# Mutating a minibinder against a CheW-like domain

The target, from a CheW-like domain-containing protein of Desertifilum: MLTLICYIGNERYAIDAQRVVEVIPLVELKKLAYSSPNANSESENSPNYIAGLLNYRGQIVPVIDLSQLLFGTPARPYLSTRIVITQYPGEDAAFYLLGLIAERLSDTLNIQPAAWMNPGIQLDNAPFLGEIVTDEQGMIQQLKIESLLLQTHAKRLMAGEGED

The starting design, an 85-residue minibinder: MSKIEEAKKLAIKKGEKYLESEDSVNFYLKNFNLELDGKLIKVKKVRIFVFDFDDKVSVFVFFTYDGKEYEAKMTFEEFLKIIEQ

Here is the predicted structure of the unmutated complex.
Amino acid sequence: MLTLICYIGNERYAIDAQRVVEVIPLVELKKLAYSSPNANSESENSPNYIAGLLNYRGQIVPVIDLSQLLFGTPARPYLSTRIVITQYPGEDAAFYLLGLIAERLSDTLNIQPAAWMNPGIQLDNAPFLGEIVTDEQGMIQQLKIESLLLQTHAKRLMAGEGED
Amino acid sequence: MSKIEEAKKLAIKKGEKYLESEDSVNFYLKNFNLELDGKLIKVKKVRIFVFDFDDKVSVFVFFTYDGKEYEAKMTFEEFLKIIEQ
Repeated sequence: MLTLICYIGNERYAIDAQRVVEVIPLVELKKLAYSSPNANSESENSPNYIAGLLNYRGQIVPVIDLSQLLFGTPARPYLSTRIVITQYPGEDAAFYLLGLIAERLSDTLNIQPAAWMNPGIQLDNAPFLGEIVTDEQGMIQQLKIESLLLQTHAKRLMAGEGED
Repeated sequence: MSKIEEAKKLAIKKGEKYLESEDSVNFYLKNFNLELDGKLIKVKKVRIFVFDFDDKVSVFVFFTYDGKEYEAKMTFEEFLKIIEQ
């Protein structure tokens, strides 16, 4: 699997490069006016991880703060901080765009399927965390793009823009 | 001229639906010849993603052929050879 390797906090994650449309600098986002603390069973990972909305080439794209999602703290706005524009598969063969804030993109790797290892644990509230590969620097964990959004919050935002 | 800037110029000249930023360019080539398992094939649509991290340039190639998805990483020099079709 061809991947982009990024840092979120001090941990490395692999994003499937096939799902990546573009990597852009961190830009100002339209903030959401409200986030519900009682949105479905994943309340600790509720919509506070939605950093905002991006006008991406005339299309409104929701942007996830991966640091907020994984560690409960906003991504640091370094000069190296990027928005990774990804394709999220919708229903009926439609694709939606989704932005991901990553603090640093460090490398690109071709990770062989046999190198991926099951972490031996699965957190029910983190289906977007996949398998692990190890290199000389430690562990890299896969981020599953299709699983990154919780169904009630992100689907409703995306459905409001492109579902017809 | 840097490799990423050369890739951006080639994307504008030869590509379709190109998207560029400081560190990357993503674009499509139409009716493109590639080698697959020692055979020259013609692919209707190829996606090229060029990414530059600290002067380390990676070229990713994505296409569908005979209903199957393919992906490859190549060097910038290999990319230059194939794009001159």

The site lay mostly on target strands. Target Val21 and Val23 offered backbone hydrogen bonds, while Leu2, Leu4, Ala17, Val20, Leu105 and Thr108 formed a largely nonpolar surface. Target Gln18, Arg57, Arg82 and Asp107 supplied polar or charged side chains.

All structures and outcomes here were computed by a predictive model, and none was measured in a laboratory. Each mutant was made from, and compared with, the current lead, meaning the best design so far.

## Polar contacts along the binder strands

The first mutant combined Asp23 to Glu with Ser58 to Arg, and predicted binding was reduced. Binder Asp23, in a loop, had formed a salt bridge with target Arg82, while the strand residue Ser58 had hydrogen-bonded to target Thr108. Arginine may have been too bulky there, but the mutant could not be placed reliably, and either mutation could have been responsible.

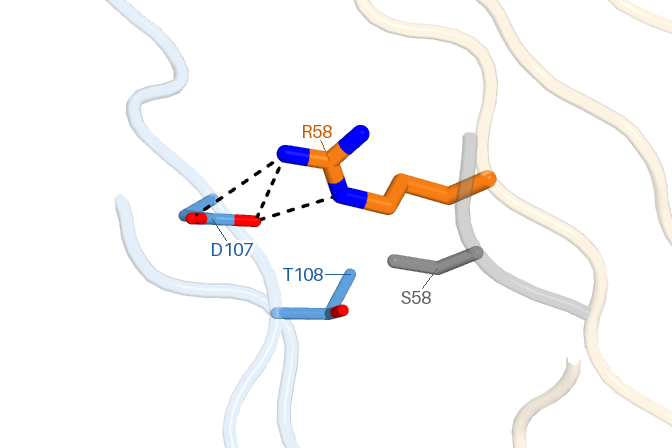
Binder Ser58 to Arg beside target Asp107 and Thr108, with the old side chain gray, the new one orange and target residues blue. These views use one predicted model apiece and draw its polar contacts as dashes; the discussion ignores those that don't recur across predictions.

Asn26 to Gly with Lys73 to Leu greatly reduced predicted binding. Binder Asn26 and Lys73 had hydrogen-bonded to the target backbone at Val21 and Thr108, respectively. Neither replacement has a side chain capable of this, a plausible cause, although the mutant's position on the target was uncertain.

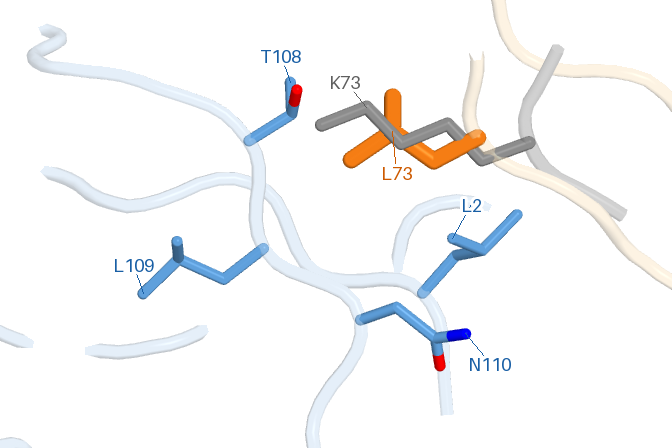
Binder Lys73 to Leu near target Leu2 and Thr108.

With Ser21 to Lys and Phe53 to Asp, predicted binding was sharply reduced. Binder Ser21 had bonded to the backbone of target Val23 and touched Ile24, and binder Phe53 had rested against target Leu105. No trustworthy complex emerged, perhaps because both mutations put charge beside nonpolar groups.

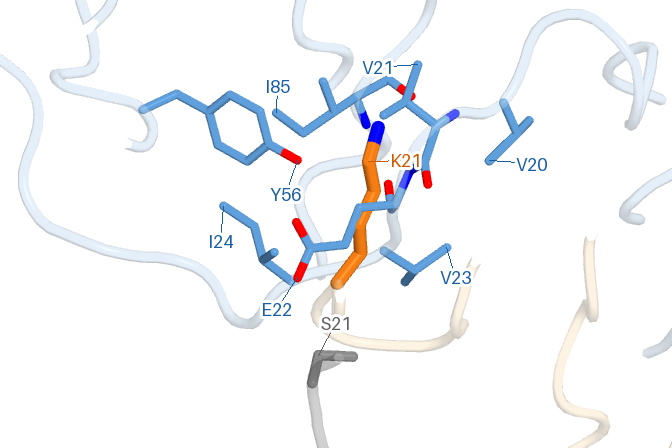
Binder Ser21 to Lys, overlaid on the earlier design's pose, near target Glu22, Val23 and Ile24.

## The nonpolar face around target Leu2

Phe60 to Leu improved predicted binding, and this mutant replaced the starting design as the current lead. The binder's ring had reached from its strand to target Leu2, Leu4, Ala17 and Thr108, whereas leucine touched only Leu2 and Thr108. Lost contacts do not explain a gain, though the smaller side chain may have fitted more comfortably.

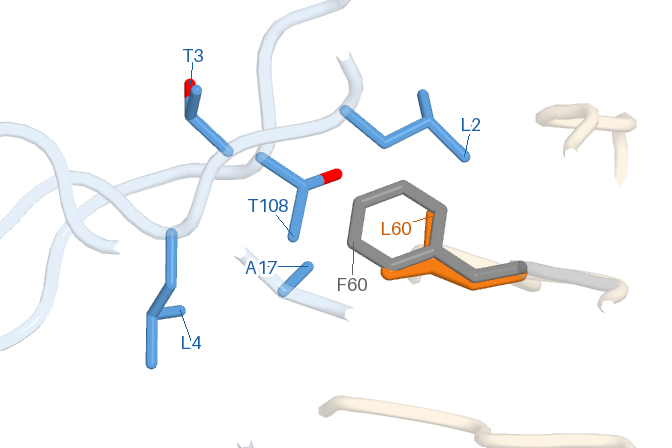
Binder Phe60 to Leu among target Leu2, Leu4, Ala17 and Thr108.

Pairing Phe49 to Leu with Phe62 to Tyr improved predicted binding, and both were carried forward. Binder Phe49 had lain against target Val20 and Val21, while leucine only grazed Ala17 and Val20. Binder Tyr62 stayed against target Leu2 and Gln18, trading contact with Ala17 for a hydrogen bond to the Gln18 backbone. Binder Glu71 also met target Met1 and no longer lay near the similarly charged Asp16. This mutant alone could not apportion the credit.

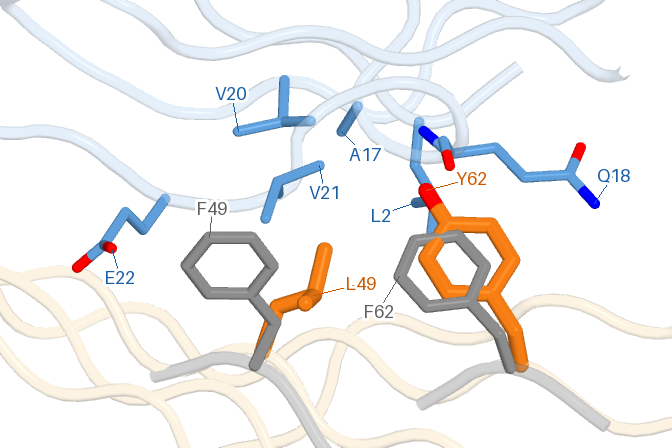
Binder Phe62 to Tyr and Phe49 to Leu near target Leu2, Ala17, Gln18 and Val20.

## Target backbone contacts and the Arg57 edge

Ser21 to Leu reduced predicted binding substantially and left the binding arrangement unresolved. Leucine lacks the hydroxyl that suited binder Ser21 to the backbone of target Val23. Together with the earlier lysine mutant, this suggested a need for a small polar residue.

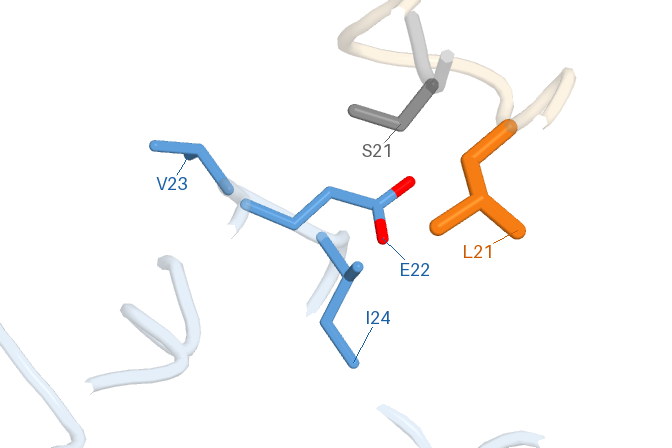
Binder Ser21 to Leu beside target Glu22, Val23 and Ile24.

After Lys73 to Met, predicted binding was greatly reduced. In the current lead, binder Lys73 hydrogen-bonded to both the backbone and side chain of target Thr108. Methionine has similar reach but no amino group, so those bonds probably mattered, although the mutant gave no dependable structure to inspect.

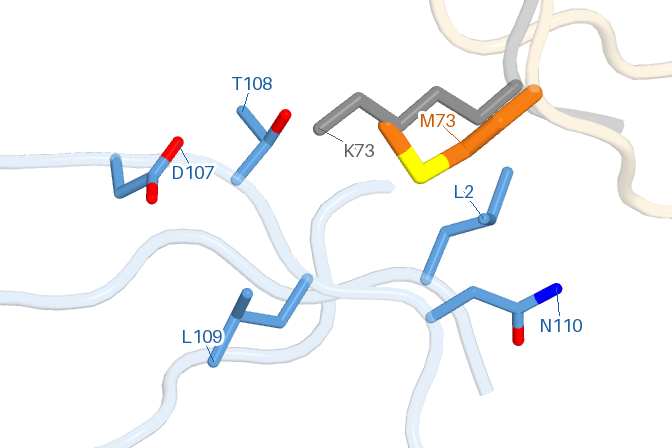
Binder Lys73 to Met, overlaid on the earlier design's pose, near target Leu2, Asp107 and Thr108.

Glu20 to Ala improved predicted binding and joined the current lead. This binder strand position bonded to target Arg57 through its backbone both before and after. Elsewhere, binder Phe51 lost touch with target Leu4, and binder Glu71 with target Met1. These contacts offered no clear explanation for the gain.

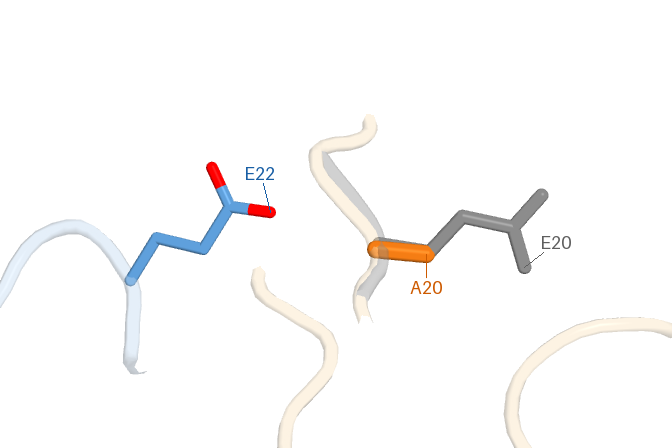
Binder Glu20 to Ala near target Glu22.

Leu19 to Asn together with Leu60 to Asn reduced predicted binding. Binder Leu19 had leaned on target Arg57, whereas asparagine hydrogen-bonded to it and touched Glu22. Binder Asn60 still met target Leu2, but neither it nor binder Ser58 packed against target Thr108. A polar amide may have suited that surface poorly, though its effect was not isolated.

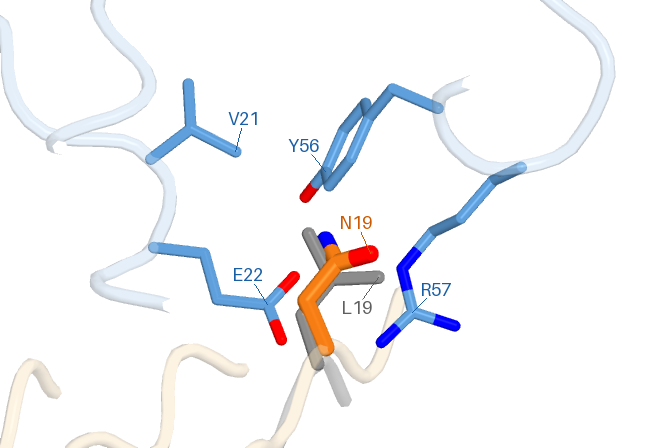
Binder Leu19 to Asn near target Glu22 and Arg57.

## The binder sheet over target Gln18 and Thr108

The mutant carrying Phe51 to Ile and Tyr62 to Lys showed much reduced predicted binding. Binder Ile51 retained target Val23 but no longer reached Val20 or Thr108. Binder Lys62 contacted target Gln18 but not Leu2, and binder Arg47 lost its bond to the Gln18 backbone. Thinner nonpolar coverage was a likely cause.

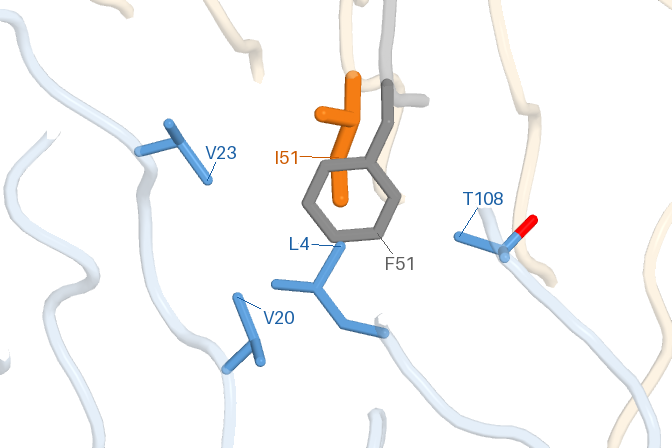
Binder Phe51 to Ile among target Leu4, Val20, Val23 and Thr108.

Tyr62 to Phe left predicted binding essentially unchanged, and the current lead kept tyrosine. The bond to the backbone of target Gln18 disappeared, but the ring regained target Ala17, and binder Glu69 bonded to Gln18. The hydroxyl thus seemed dispensable, hinting that Phe49 to Leu had driven the earlier paired gain.

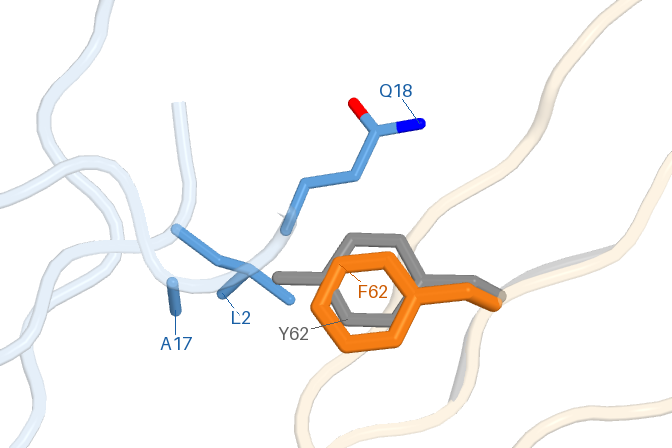
Binder Tyr62 to Phe beside target Leu2, Ala17 and Gln18.

When Leu60 to Arg accompanied Glu71 to Met, predicted binding was severely reduced. Both original binder residues had touched target Leu2, and Glu71 had also bonded to its backbone. Burying a charge or removing that bond could explain the result, but the modelled placement was too uncertain to tell.

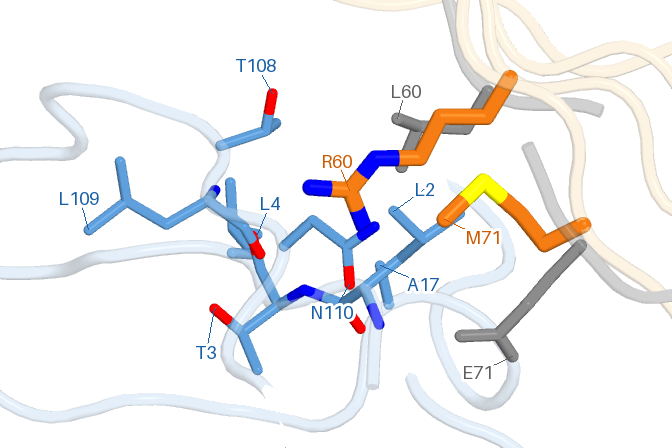
Binder Leu60 to Arg and Glu71 to Met, overlaid on the earlier design's pose, near target Leu2, Leu4 and Thr108.

## The edge at target Tyr56 and Arg57

For Leu19 to Arg, predicted binding was about the same, and the mutation was not retained. Binder Arg19 added contact with target Val21 and a hydrogen bond to Tyr56. However, its charge lay near target Arg57, which lost its bond to binder Ala20, so gains and losses may have cancelled.

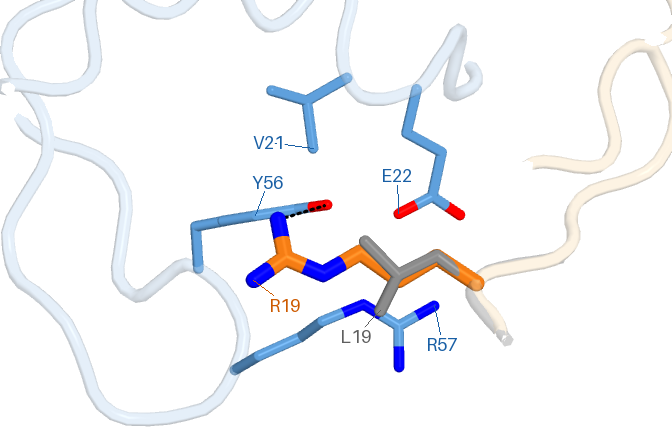
Binder Leu19 to Arg near target Val21, Tyr56 and Arg57.

Leu19 to His plus Ser58 to Asn strongly reduced predicted binding. Binder His19 touched target Val21 and Glu22 as well as Arg57, and binder Asn58 preserved serine's bonding and packing with target Thr108. The contacts did not account for the loss.

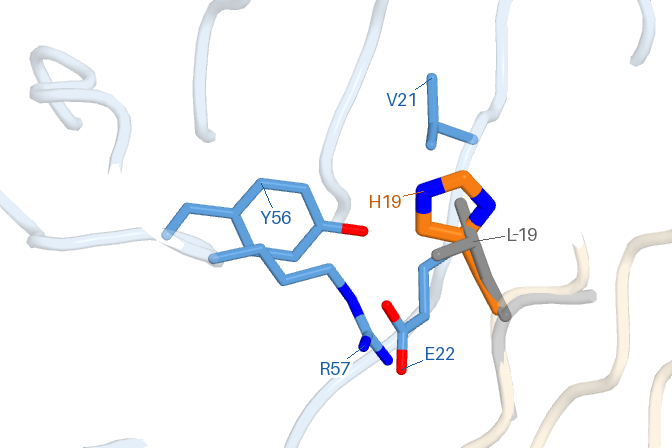
Binder Leu19 to His near target Val21, Glu22 and Arg57.

## The binder strand spanning target Val20 and Leu105

Arg47 to Lys left predicted binding roughly unchanged, so arginine stayed. Binder Arg47 had bonded to the target backbone at Gln18 and Val20, while lysine reached only Gln18. A long, positively charged donor appeared sufficient.

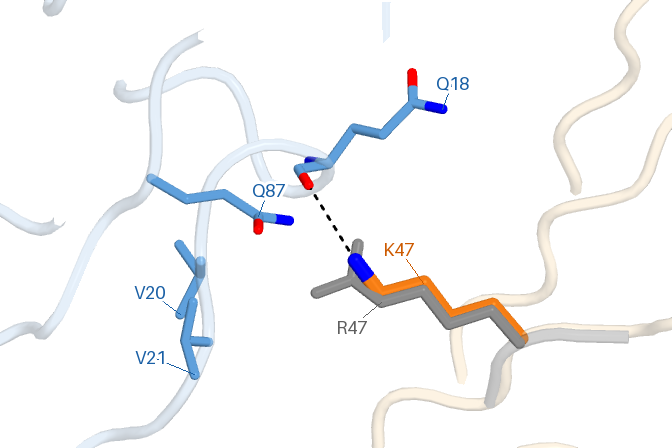
Binder Arg47 to Lys near target Gln18 and Val20.

Combining Arg47 to Leu with Phe53 to Ser reduced predicted binding by a wide margin. Binder Leu47 touched target Val20 but made no backbone bonds. Binder Phe53 had covered target Leu4, Leu105, Ser106 and Asp107, whereas serine found no lasting partner. Lost bonding and lost aromatic packing may both have contributed.

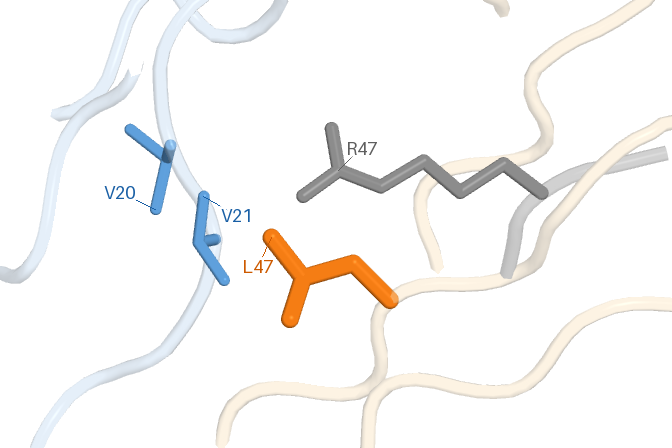
Binder Arg47 to Leu near target Val20 and Val21, with the old binder overlaid on the new pose.

## The patches at target Pro25 and Ala17

Asp23 to Tyr with Tyr62 to Phe improved predicted binding, and both entered the current lead. In the binder loop, Tyr23 gave up the salt bridge to target Arg82 but still lay against it, and also covered target Val23, Ile24 and Pro25. Binder Phe62 again met target Leu2, Ala17 and Gln18. Since Tyr62 to Phe alone had been neutral, the broader packing of Tyr23 probably supplied the gain.

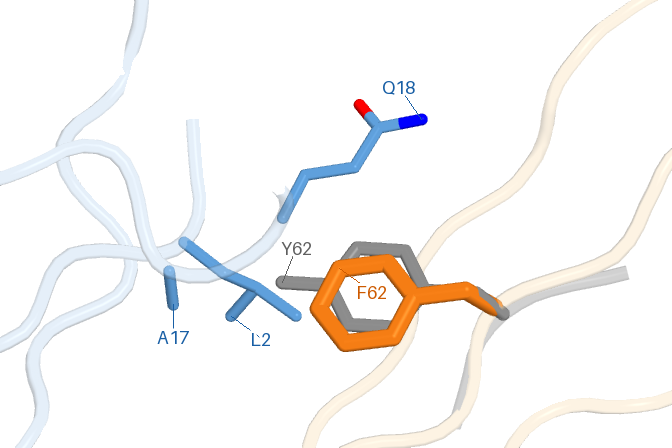
Binder Tyr62 to Phe with target Leu2, Ala17 and Gln18.

Phe62 to His greatly reduced predicted binding. Histidine kept contact with target Ala17 and Gln18 but lost Leu2, as lysine had. Phenylalanine and tyrosine could both reach Leu2, suggesting that this position needed a larger, more hydrophobic ring.

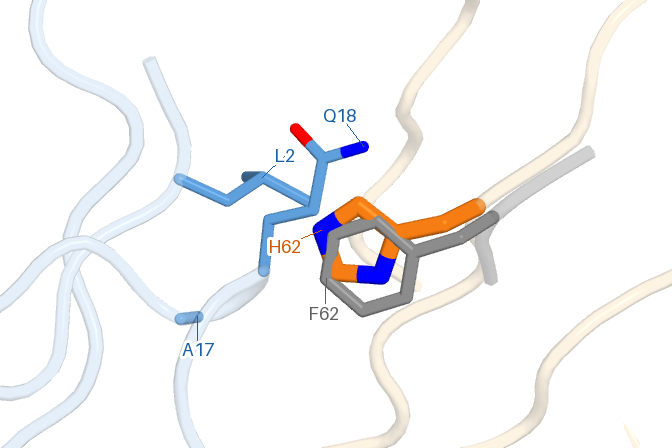
Binder Phe62 to His beside target Leu2, Ala17 and Gln18.

## The whole interface

The best design overall came from the Asp23 to Tyr and Tyr62 to Phe mutant: MSKIEEAKKLAIKKGEKYLASEYSVNFYLKNFNLELDGKLIKVKKVRILVFDFDDKVSVLVFFTYDGKEYEAKMTFEEFLKIIEQ

It differed from the start by Glu20 to Ala, Asp23 to Tyr, Phe49 to Leu and Phe60 to Leu, with position 62 restored to phenylalanine. Its predicted binding was greatly improved over the starting design, and its interface was modelled with confidence.

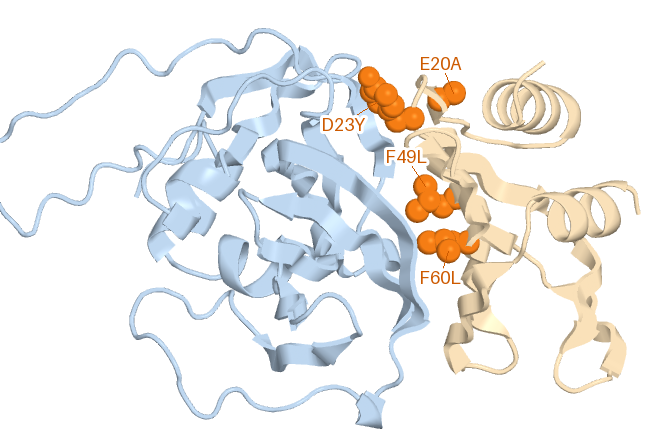
The final complex, with the target pale blue, the binder pale orange and side chains that differ from the start as orange spheres.

Against this target, the predictions favored a nonpolar binder face with rings at positions 51, 53 and 62 and the smaller leucine at 49 and 60. They also favored tyrosine at binder position 23, over target Val23 to Pro25, and alanine over glutamate at binder position 20.

Around that face, they favored hydrogen bonds to the target backbone, most clearly from binder Ser21 and Lys73, with either arginine or lysine serving at 47. Support for binder Asn26, Phe51, Phe53, Ser58 and Glu71 came only from paired mutations and was less certain. The changes to avoid, by these predictions, were replacing the hydrogen-bonding residues with nonpolar ones and putting charged or strongly polar side chains into the nonpolar face.